Shaping a nanobody against a Pseudomonas sugar-binding protein

The starting design is a nanobody of 122 residues that has no well-defined position on its target: the calculation cannot place it with confidence. The target is a sugar-binding protein from Pseudomonas, possibly just one domain of it. None of these nanobodies has been made or assayed, so the structures and outcomes are all predictions.

Target sequence: MQGRLSESINARGEQTHFRYDARGYLIESERPDGRIDRYEVDAAGQLMRYIDPAQKKLQFRYNRSGRVVERLDASG

Starting nanobody: DVQLVESGGGSVQAGGSLRLSCAASGRPVSDIAMAWFRQAPGKEREFVVAINQLIGSRSYADSVKGRFTISVDNAKDTVYLQMNSLKPEDTAVYYCAAGFNLIPFRGLEDYWGLGTQVTVSS

Backbone model:
């Protein structure tokens, strides 16, 4: 298994940085221009909320089978 | 309880193309992140591409950008990897994976297929 990637470098030499929670799930990526994606996950590792660099939020709810039953977004 | 079955692997000469399929069951592919990884003999498993339809994202490893394309058929719960301009360095077992994160380098992906062999000869 590959280790956790804390950064990647594209062909132009630009870096993206990644952060993980204690469980090992990705919670943040910082793009080369400093713009940030954020991820919030539940105890089972399912995505509860995604926040794009423009602060647009997507929220998700799941049933007991792990299927998405609700998707909420904010106009932005 | 996602099960993943890869197909489409085989042998091809350098410069050729292959299309891999990953048929998923248990959850809609629209509801989880789907990814391809590969592992060459004696090397660590490496990330190839991911798609997360919940947030509308695709990510490719730099080594495959411009040559590989991920696509999805949600009605069939199937993810495809179109591999063009293949190189001997692309030789590996290709694994389909499903899980939560867009960049699944850390090995906590919840579900993995058994893999399909791709061999590119010069």
């Amino acid at each position: 298994m590959q280790g956790r990637l804390s950064e990647s470098i594209n062909a132009r030499g630009e870096q993206t940085h990644f952060r993980y929670d204690a469980r090992g799930y990705l919670i943040e990526s910082e793009r080369p221009d400093g713009r940030i994606d954020r991820y919030e996950v539940d105890a089972a590792g399912q995505l509860m909320r995604y926040i794009d660099p423009a602060q647009k939020k997507l929220q998700f709810r799941y049933n007991r089978s792990g299927r998405v039953v609700e998707r909420l977004d904010a106009s932005g | 309880d996602v099960q993943l079955v890869e197909s489409g692997g085989g042998s091809v000469q350098a410069g050729g193309s292959l299309r891999l399929s990953c048929a998923a069951s248990g959850r809609p592919v629209s509801d989880i992140a789907m990814a391809w990884f590969r592992q060459a003999p004696g090397k660590e498993r490496e990330f190839v591409v991911a798609i997360n339809q919940l947030i509308g994202s695709r990510s490719y490893a730099d080594s495959v950008k411009g040559r590989f394309t991920i696509s999805v058929d949600n009605a069939k719960d199937t993810v495809y990897l179109q591999m063009n301009s293949l190189k001997p360095e692309d030789t590996a077992v290709y694994y389909c994976a499903a899980g939560f994160n867009l960049i699944p380098f850390r090995g906590l992906e919840d579900y993995w297929g058994l893999g399909t062999q791709v061999t590119v000869s010069s």

Residues are numbered sequentially along each chain, not by an antibody scheme. Every change is made to the nanobody, in its binding loops CDR1, CDR2 and CDR3. Each step is compared with the current lead, the best design up to that point.

Step 1 changes Arg27 to Tyr in CDR1 and Asn101 to Phe in CDR3, and the pair is expected to hurt. Two polar side chains become aromatic, offering more surface to bury, yet the nanobody still finds no reliable position. There are no trustworthy contacts to explain the decline, and the starting design stays the lead.

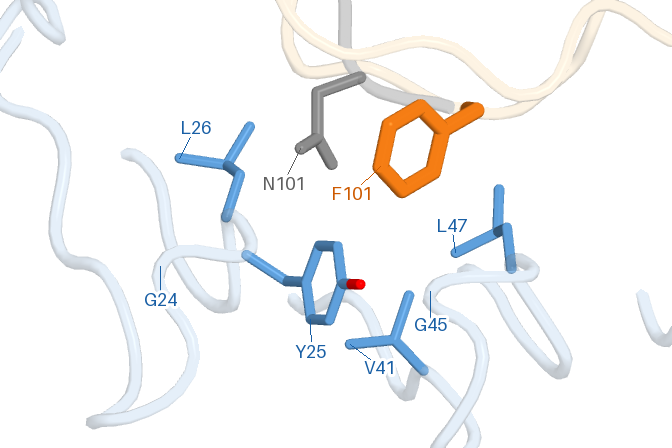
Asn101 to Phe near the target's Tyr25, Leu26, Val41 and Gly45, with the old side chain gray, the new one orange and target residues blue. Here and below, any dashes link polar atoms that lie close in one sampled model; the description keeps to bonds found in a majority of the models.

Step 2, Ile55 to Leu in CDR2, is disfavored by the calculation. The side chain keeps its size and hydrophobic character, and only its branch point moves. With placement uncertain both before and after, the result has no clear structural explanation. Ile55 stays.

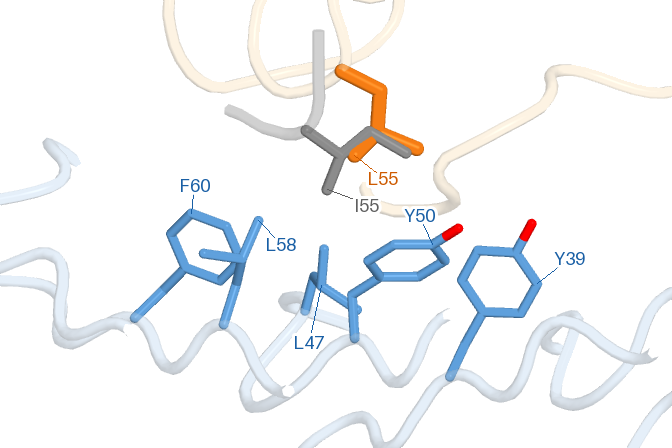
Ile55 to Leu, with the target's Tyr39, Leu47, Tyr50, Leu58 and Phe60.

In step 3, Phe105 to Ser and Arg106 to Val together leave predicted binding about the same. CDR3 gives up an aromatic ring and a positive charge without settling anywhere definite on the target. Neither change is kept.

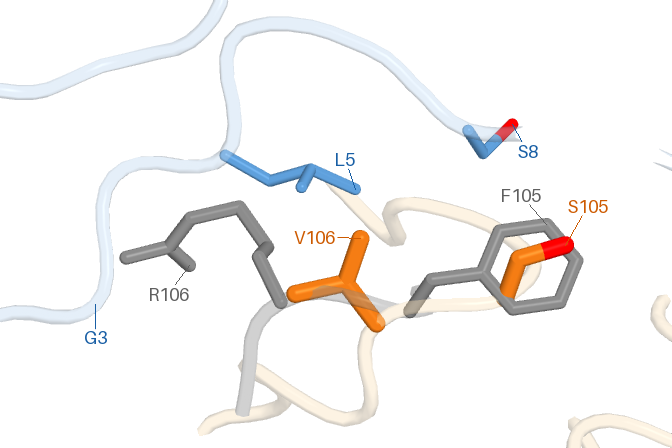
Arg106 to Val and Phe105 to Ser beside the target's Gly3, Leu5 and Ser8, with the old binder overlaid on the new pose.

Step 4 combines Gly26 to Ser in CDR1 with Phe100 to Tyr, Phe105 to Glu and Leu108 to Ile in CDR3, and is expected to make little difference. Two added hydroxyls, a negative charge and a reshaped aliphatic side chain leave the docking unresolved. The starting design remains the current lead.

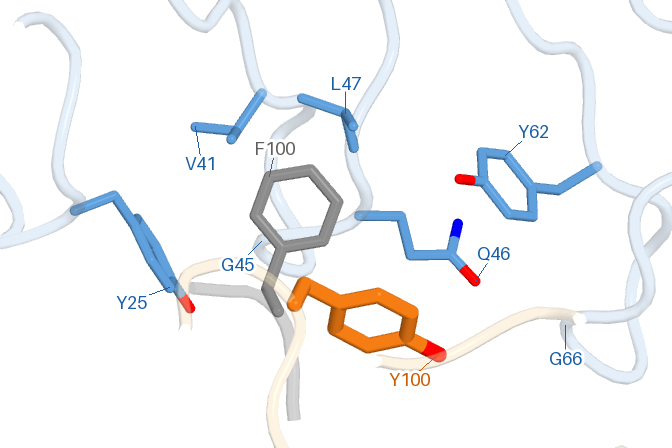
Phe100 to Tyr, with the target's Tyr25, Gly45, Gln46 and Leu47.

Step 5 changes Pro28 to Ala in CDR1, along with Leu102 to Pro, Arg106 to Asp and Gly107 to Arg in CDR3, and is predicted to boost binding. A definite pose now emerges. Pro102 rests against the target's Leu26 and Tyr39, while Asp106 forms a salt bridge with the target's Arg4. Ala28 and Arg107 have no consistent partners.

Proline restricts the backbone and offers a compact nonpolar ring, and aspartate complements a positive target residue that arginine would repel. Both are plausible reasons for the gain, although the credit cannot be divided among changes made together. All four enter the new lead.

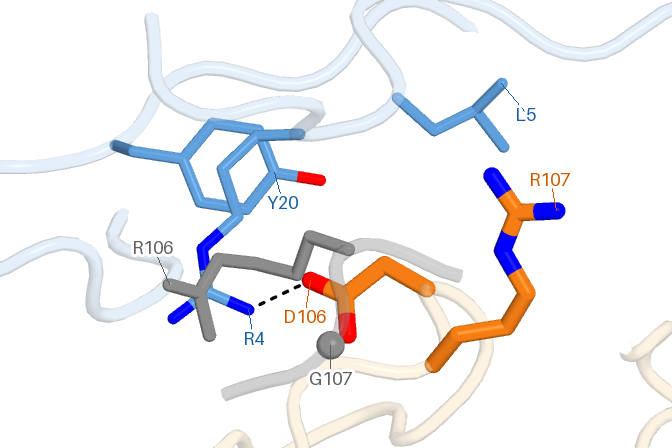
Arg106 to Asp and Gly107 to Arg near the target's Arg4, Leu5 and Tyr20, with the old binder overlaid on the new pose.

Step 6, Asp31 to Gly in CDR1 with Asp106 to Lys in CDR3, is expected to hurt badly. In the lead, Asp31 makes a salt bridge to the target's Arg71, and both touches Val68 and hydrogen bonds to its backbone. Asp106 pairs with the target's Arg4. The variant removes one acid, reverses the charge of the other and loses its defined pose. This suggests that matching the target's arginines matters at one site or both. The aspartates stay.

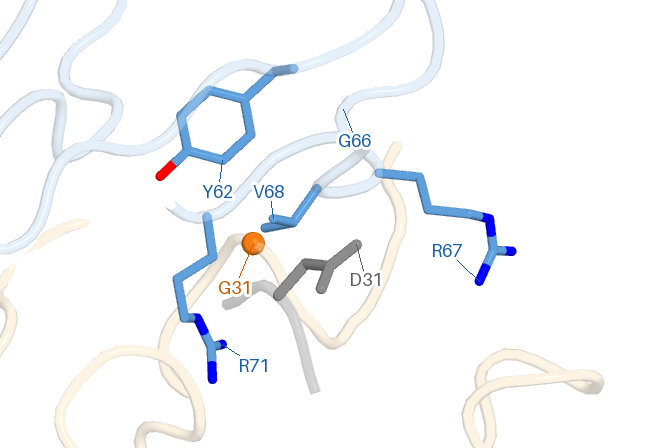
Asp31 to Gly, with the target's Arg67, Val68 and Arg71.

In step 7, Phe100 to Ile and Ile103 to Gly, both in CDR3, are favored by the calculation. Phe100 lay against the target's Tyr25, Gly45 and Gln46, whereas the smaller Ile100 meets only Gln46. Ile103 grazed the target's Leu26 and Tyr39, and Gly103 just brushes Leu26.

The gains appear at other positions. Asn101 now contacts the target's Gly45, Pro102 reaches its Val41, and Asp62 in the nanobody framework forms a salt bridge with its Arg12. A few contacts go, including one between the nanobody's Leu54 and the target's Leu47, and a hydrogen bond from Asn101 to the target's Leu26 backbone. Removing bulk may let the loop seat itself better. Both changes are carried forward.

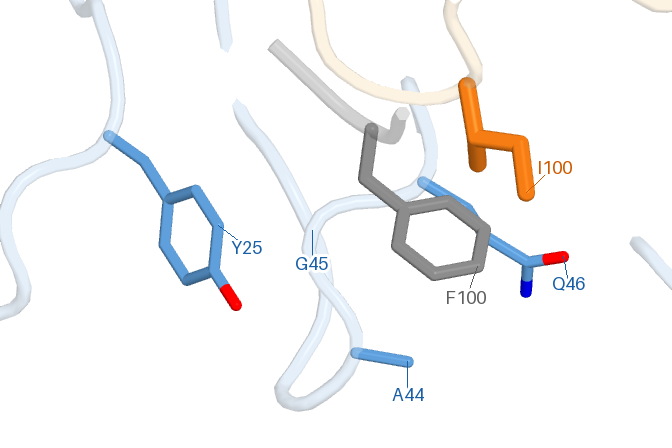
Phe100 to Ile, with the target's Tyr25, Ala44, Gly45 and Gln46.

Step 8 makes a single CDR3 change, Asn101 to Ala, which is expected to help. The asparagine sat against the target's Tyr25 and Gly45 and hydrogen bonded to the Gly45 backbone. Alanine keeps both neighbors without that bond, and the nanobody's Ser30 gains a hydrogen bond to the target's Arg67. A buried amide must give up its bonds to water, so a methyl group may be the cheaper way to fill this spot. Ala101 joins the current lead.

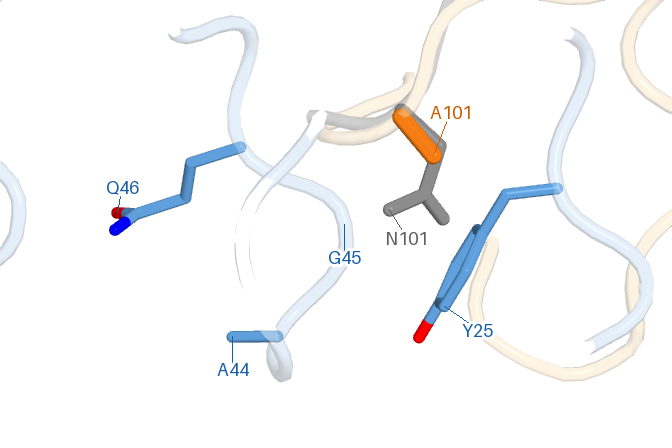
Asn101 to Ala, with the target's Tyr25, Ala44, Gly45 and Gln46.

Step 9 pairs Pro102 to Asn with Asp106 to Arg in CDR3, and is predicted to diminish binding sharply. Pro102 had been nestled among the target's Tyr39, Val41 and Leu47, while Asp106 held Arg4 by a salt bridge and the Leu5 backbone by a hydrogen bond. The variant cannot be placed reliably. A polar amide on a hydrophobic patch or a positive charge facing arginine could each be responsible. The lead is unchanged.

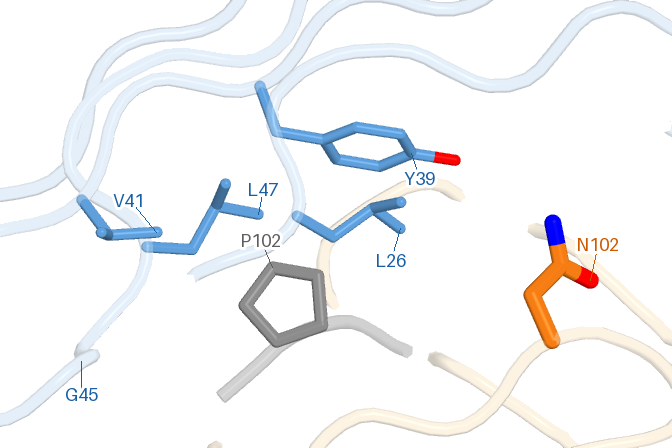
Pro102 to Asn near the target's Tyr39, Val41 and Leu47, with the variant overlaid on the earlier pose.

Step 10 brings Asp31 to Glu and Ile32 to Leu in CDR1, Ile55 to Pro in CDR2 and Pro102 to His in CDR3, a set strongly disfavored by the calculation. In the current lead, Asp31 engages the target's Arg67 and Val68, Ile55 leans on its Tyr50, and Pro102 covers the hydrophobic patch. Ile32 has no regular partner. The variant has no dependable pose, perhaps because three contact points are disturbed at once: the acid is longer, CDR2 is constrained, and the patch faces a larger, polar ring. None of this is kept.

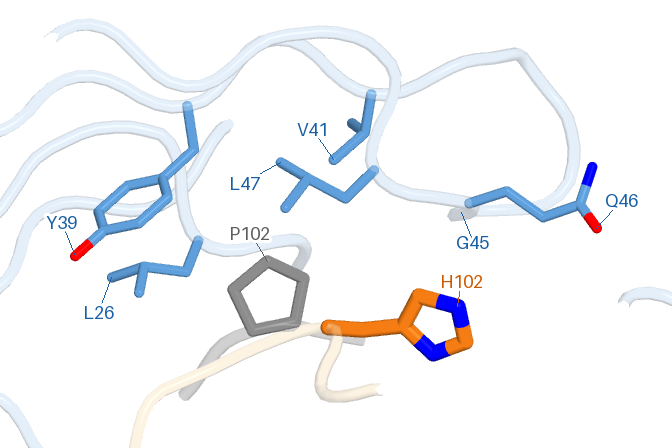
Pro102 to His, with the target's Leu26, Tyr39, Val41 and Leu47.

With step 11, Gly103 to Ala in CDR3, predicted binding hardly moves. Either residue only skims the target's Leu26. Nearby, Pro102 trades the target's Leu47 for Leu26, and Pro104 picks up its Phe18. Asp106 loses its bond to the target's Leu5 backbone, but Arg107 is no longer close to the like charge of the target's Arg4. These shifts seem to cancel, and the lead keeps Gly103.

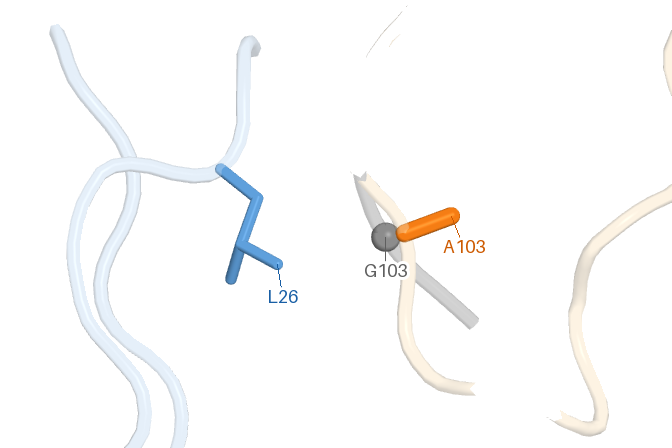
Gly103 to Ala beside the target's Leu26.

Step 12 changes Leu54 to Tyr in CDR2 and Asp106 to Tyr in CDR3, and is expected to hurt a great deal. Leu54 had rested on the target's Phe60, and Asp106 had bound its Arg4 and Leu5. With the tyrosines in place, the docking becomes uncertain. The first ring may be too large for its site, and the second cannot replace a salt bridge, but their effects are not separable. Both are dropped.

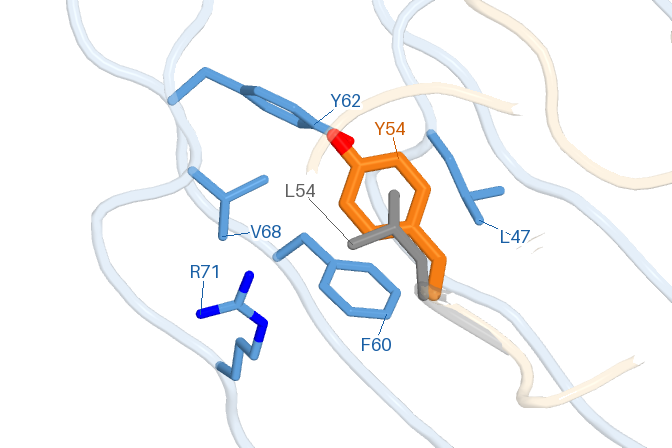
Leu54 to Tyr near the target's Leu47, Phe60 and Val68, with the variant overlaid on the earlier pose.

In step 13, Ala28 to Pro in CDR1, Gly56 to Asp in CDR2, and Asp106 to Arg and Arg107 to Gly in CDR3 are predicted to diminish binding greatly. By now Ala28 touches the target's Arg67, though Gly56 has no stable contact. Arg107 lies against the target's Arg4 and Tyr25 and hydrogen bonds to its Gly24 backbone. The variant undoes three changes from step 5, again setting a positive residue at 106 opposite the target's Arg4, and the defined pose disappears. Pro102 is evidently not enough to hold it in this setting. The current lead stands.

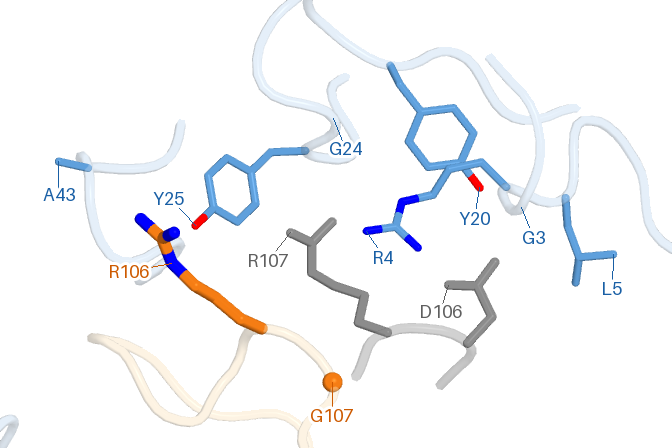
Asp106 to Arg and Arg107 to Gly near the target's Arg4, Leu5, Gly24 and Tyr25, with the variant overlaid on the earlier pose.

Step 14 makes Arg27 to Leu, Ala28 to Gln and Ser30 to Tyr in CDR1, plus Arg107 to Tyr in CDR3, and the calculation disfavors it heavily. Arg27 had hydrogen bonded to the target's Gln46, Ser30 had done so to its Arg67, and Ala28 sat against that same arginine. No reliable pose remains. Lost hydrogen bonds, crowding around the target's Arg67 and the removal of Arg107 from beside its Gly24 and Tyr25 could all contribute. The set is discarded.

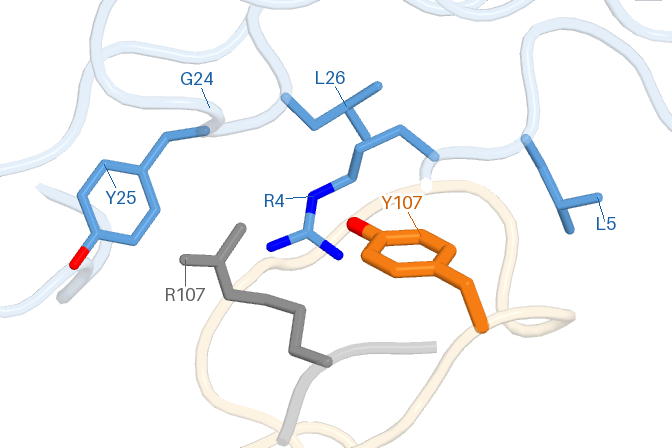
Arg107 to Tyr near the target's Arg4, Gly24 and Tyr25, with the variant overlaid on the earlier pose.

Step 15, Pro102 to Val with Arg107 to Ser in CDR3, is expected to hurt severely. Valine could in principle suit the target's Tyr39, Val41 and Leu47, and serine removes the like-charge encounter with its Arg4. Even so, the nanobody loses its definite position. Proline's backbone constraint may matter beyond its hydrophobicity, or arginine's reach to the target's Gly24 and Tyr25 may outweigh the repulsion. The lead retains both residues.

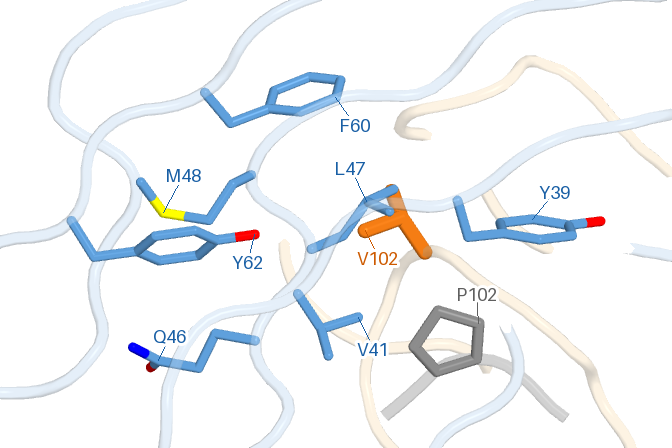
Pro102 to Val near the target's Tyr39, Val41 and Leu47, with the variant overlaid on the earlier pose.

Step 16 changes Asn52 to Phe and Arg58 to Thr in CDR2, and is predicted to boost binding. Neither old residue had a lasting contact. Phe52 now lies on the target's Leu47, and the nearby Leu54 gains contact with its Val68, while Thr58 still has no regular partner. Extending the hydrophobic interface is the likely explanation, although the effect of removing the arginine's charge is not tested separately. Both changes go into the current lead.

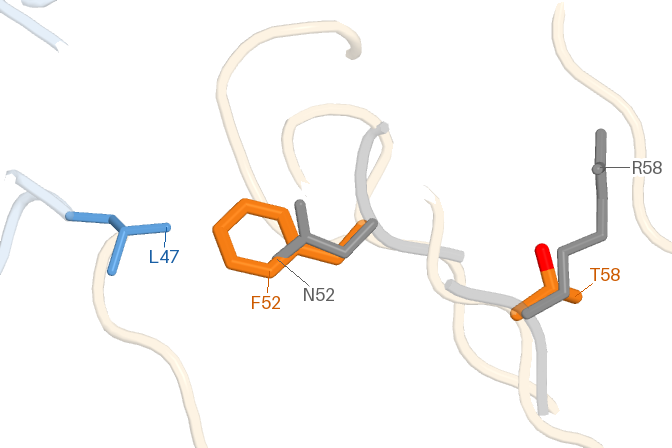
Asn52 to Phe and Arg58 to Thr, with the target's Leu47.

Step 17, Glu109 to Met in CDR3, is strongly disfavored by the calculation. The glutamate makes only glancing contact with the target's Tyr25, yet with methionine the pose is no longer dependable. So slight a contact does not explain the loss. The negative charge may support the loop's shape or offset nearby arginines. Glu109 stays.

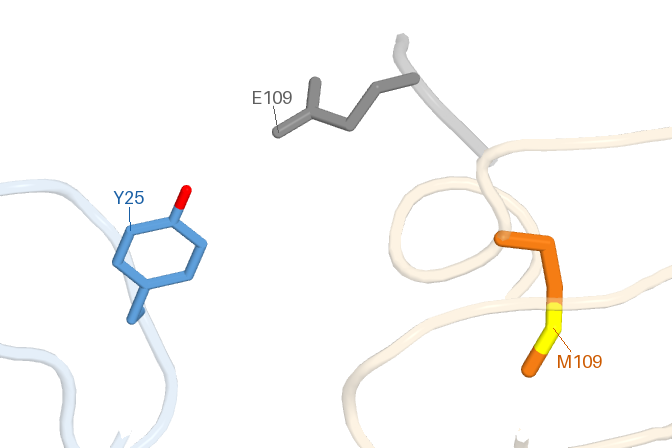
Glu109 to Met beside the target's Tyr25, with the variant overlaid on the earlier pose.

The best design overall comes from step 16. It carries Ala28, Phe52, Thr58, Ile100, Ala101, Pro102, Gly103, Asp106 and Arg107. The calculation favors it far above the start, though confidence in its interface is only moderate.

Final nanobody: DVQLVESGGGSVQAGGSLRLSCAASGRAVSDIAMAWFRQAPGKEREFVVAIFQLIGSTSYADSVKGRFTISVDNAKDTVYLQMNSLKPEDTAVYYCAAGIAPGPFDRLEDYWGLGTQVTVSS

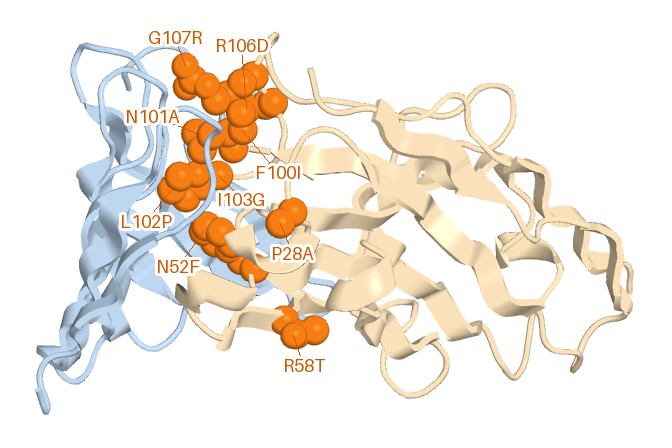
The final complex, with the target pale blue, the nanobody pale orange and side chains that differ from the start as orange spheres.

The predictions favor a hydrophobic center built from well-fitted side chains. Pro102 covers the target's Tyr39, Val41 and Leu47, and the aromatic Phe52 joins it on Leu47. The aliphatic Leu54 meets the target's Phe60 and Val68, Ile55 its Tyr50, and Pro104 its Leu5. Beside the target's Tyr25, Gly45 and Gln46, compact residues are preferred: Ile100 and, on the evidence of a single change, Ala101. Position 103 accepts glycine or alanine.

Around this center, the predictions favor acids facing the target's arginines, with Asp31 at Arg67 and the framework's Asp62 at Arg12. Asp106 bonds to the target's Leu5 backbone, although its earlier salt bridge to Arg4 is absent from the final model. Two nanobody arginines supply hydrogen bonds, Arg27 to the target's Gln46 and Arg107 to its Gly24 backbone.

What the predictions advise against is a positive or aromatic residue at 106, replacing Pro102 or Arg107, and added bulk at 28, 30 or 54. Those warnings come from combined changes, so they are less certain for any one position. The caution against trading Glu109 for methionine rests on that change alone, and shows that a residue at the very edge of the interface can still matter to predicted binding.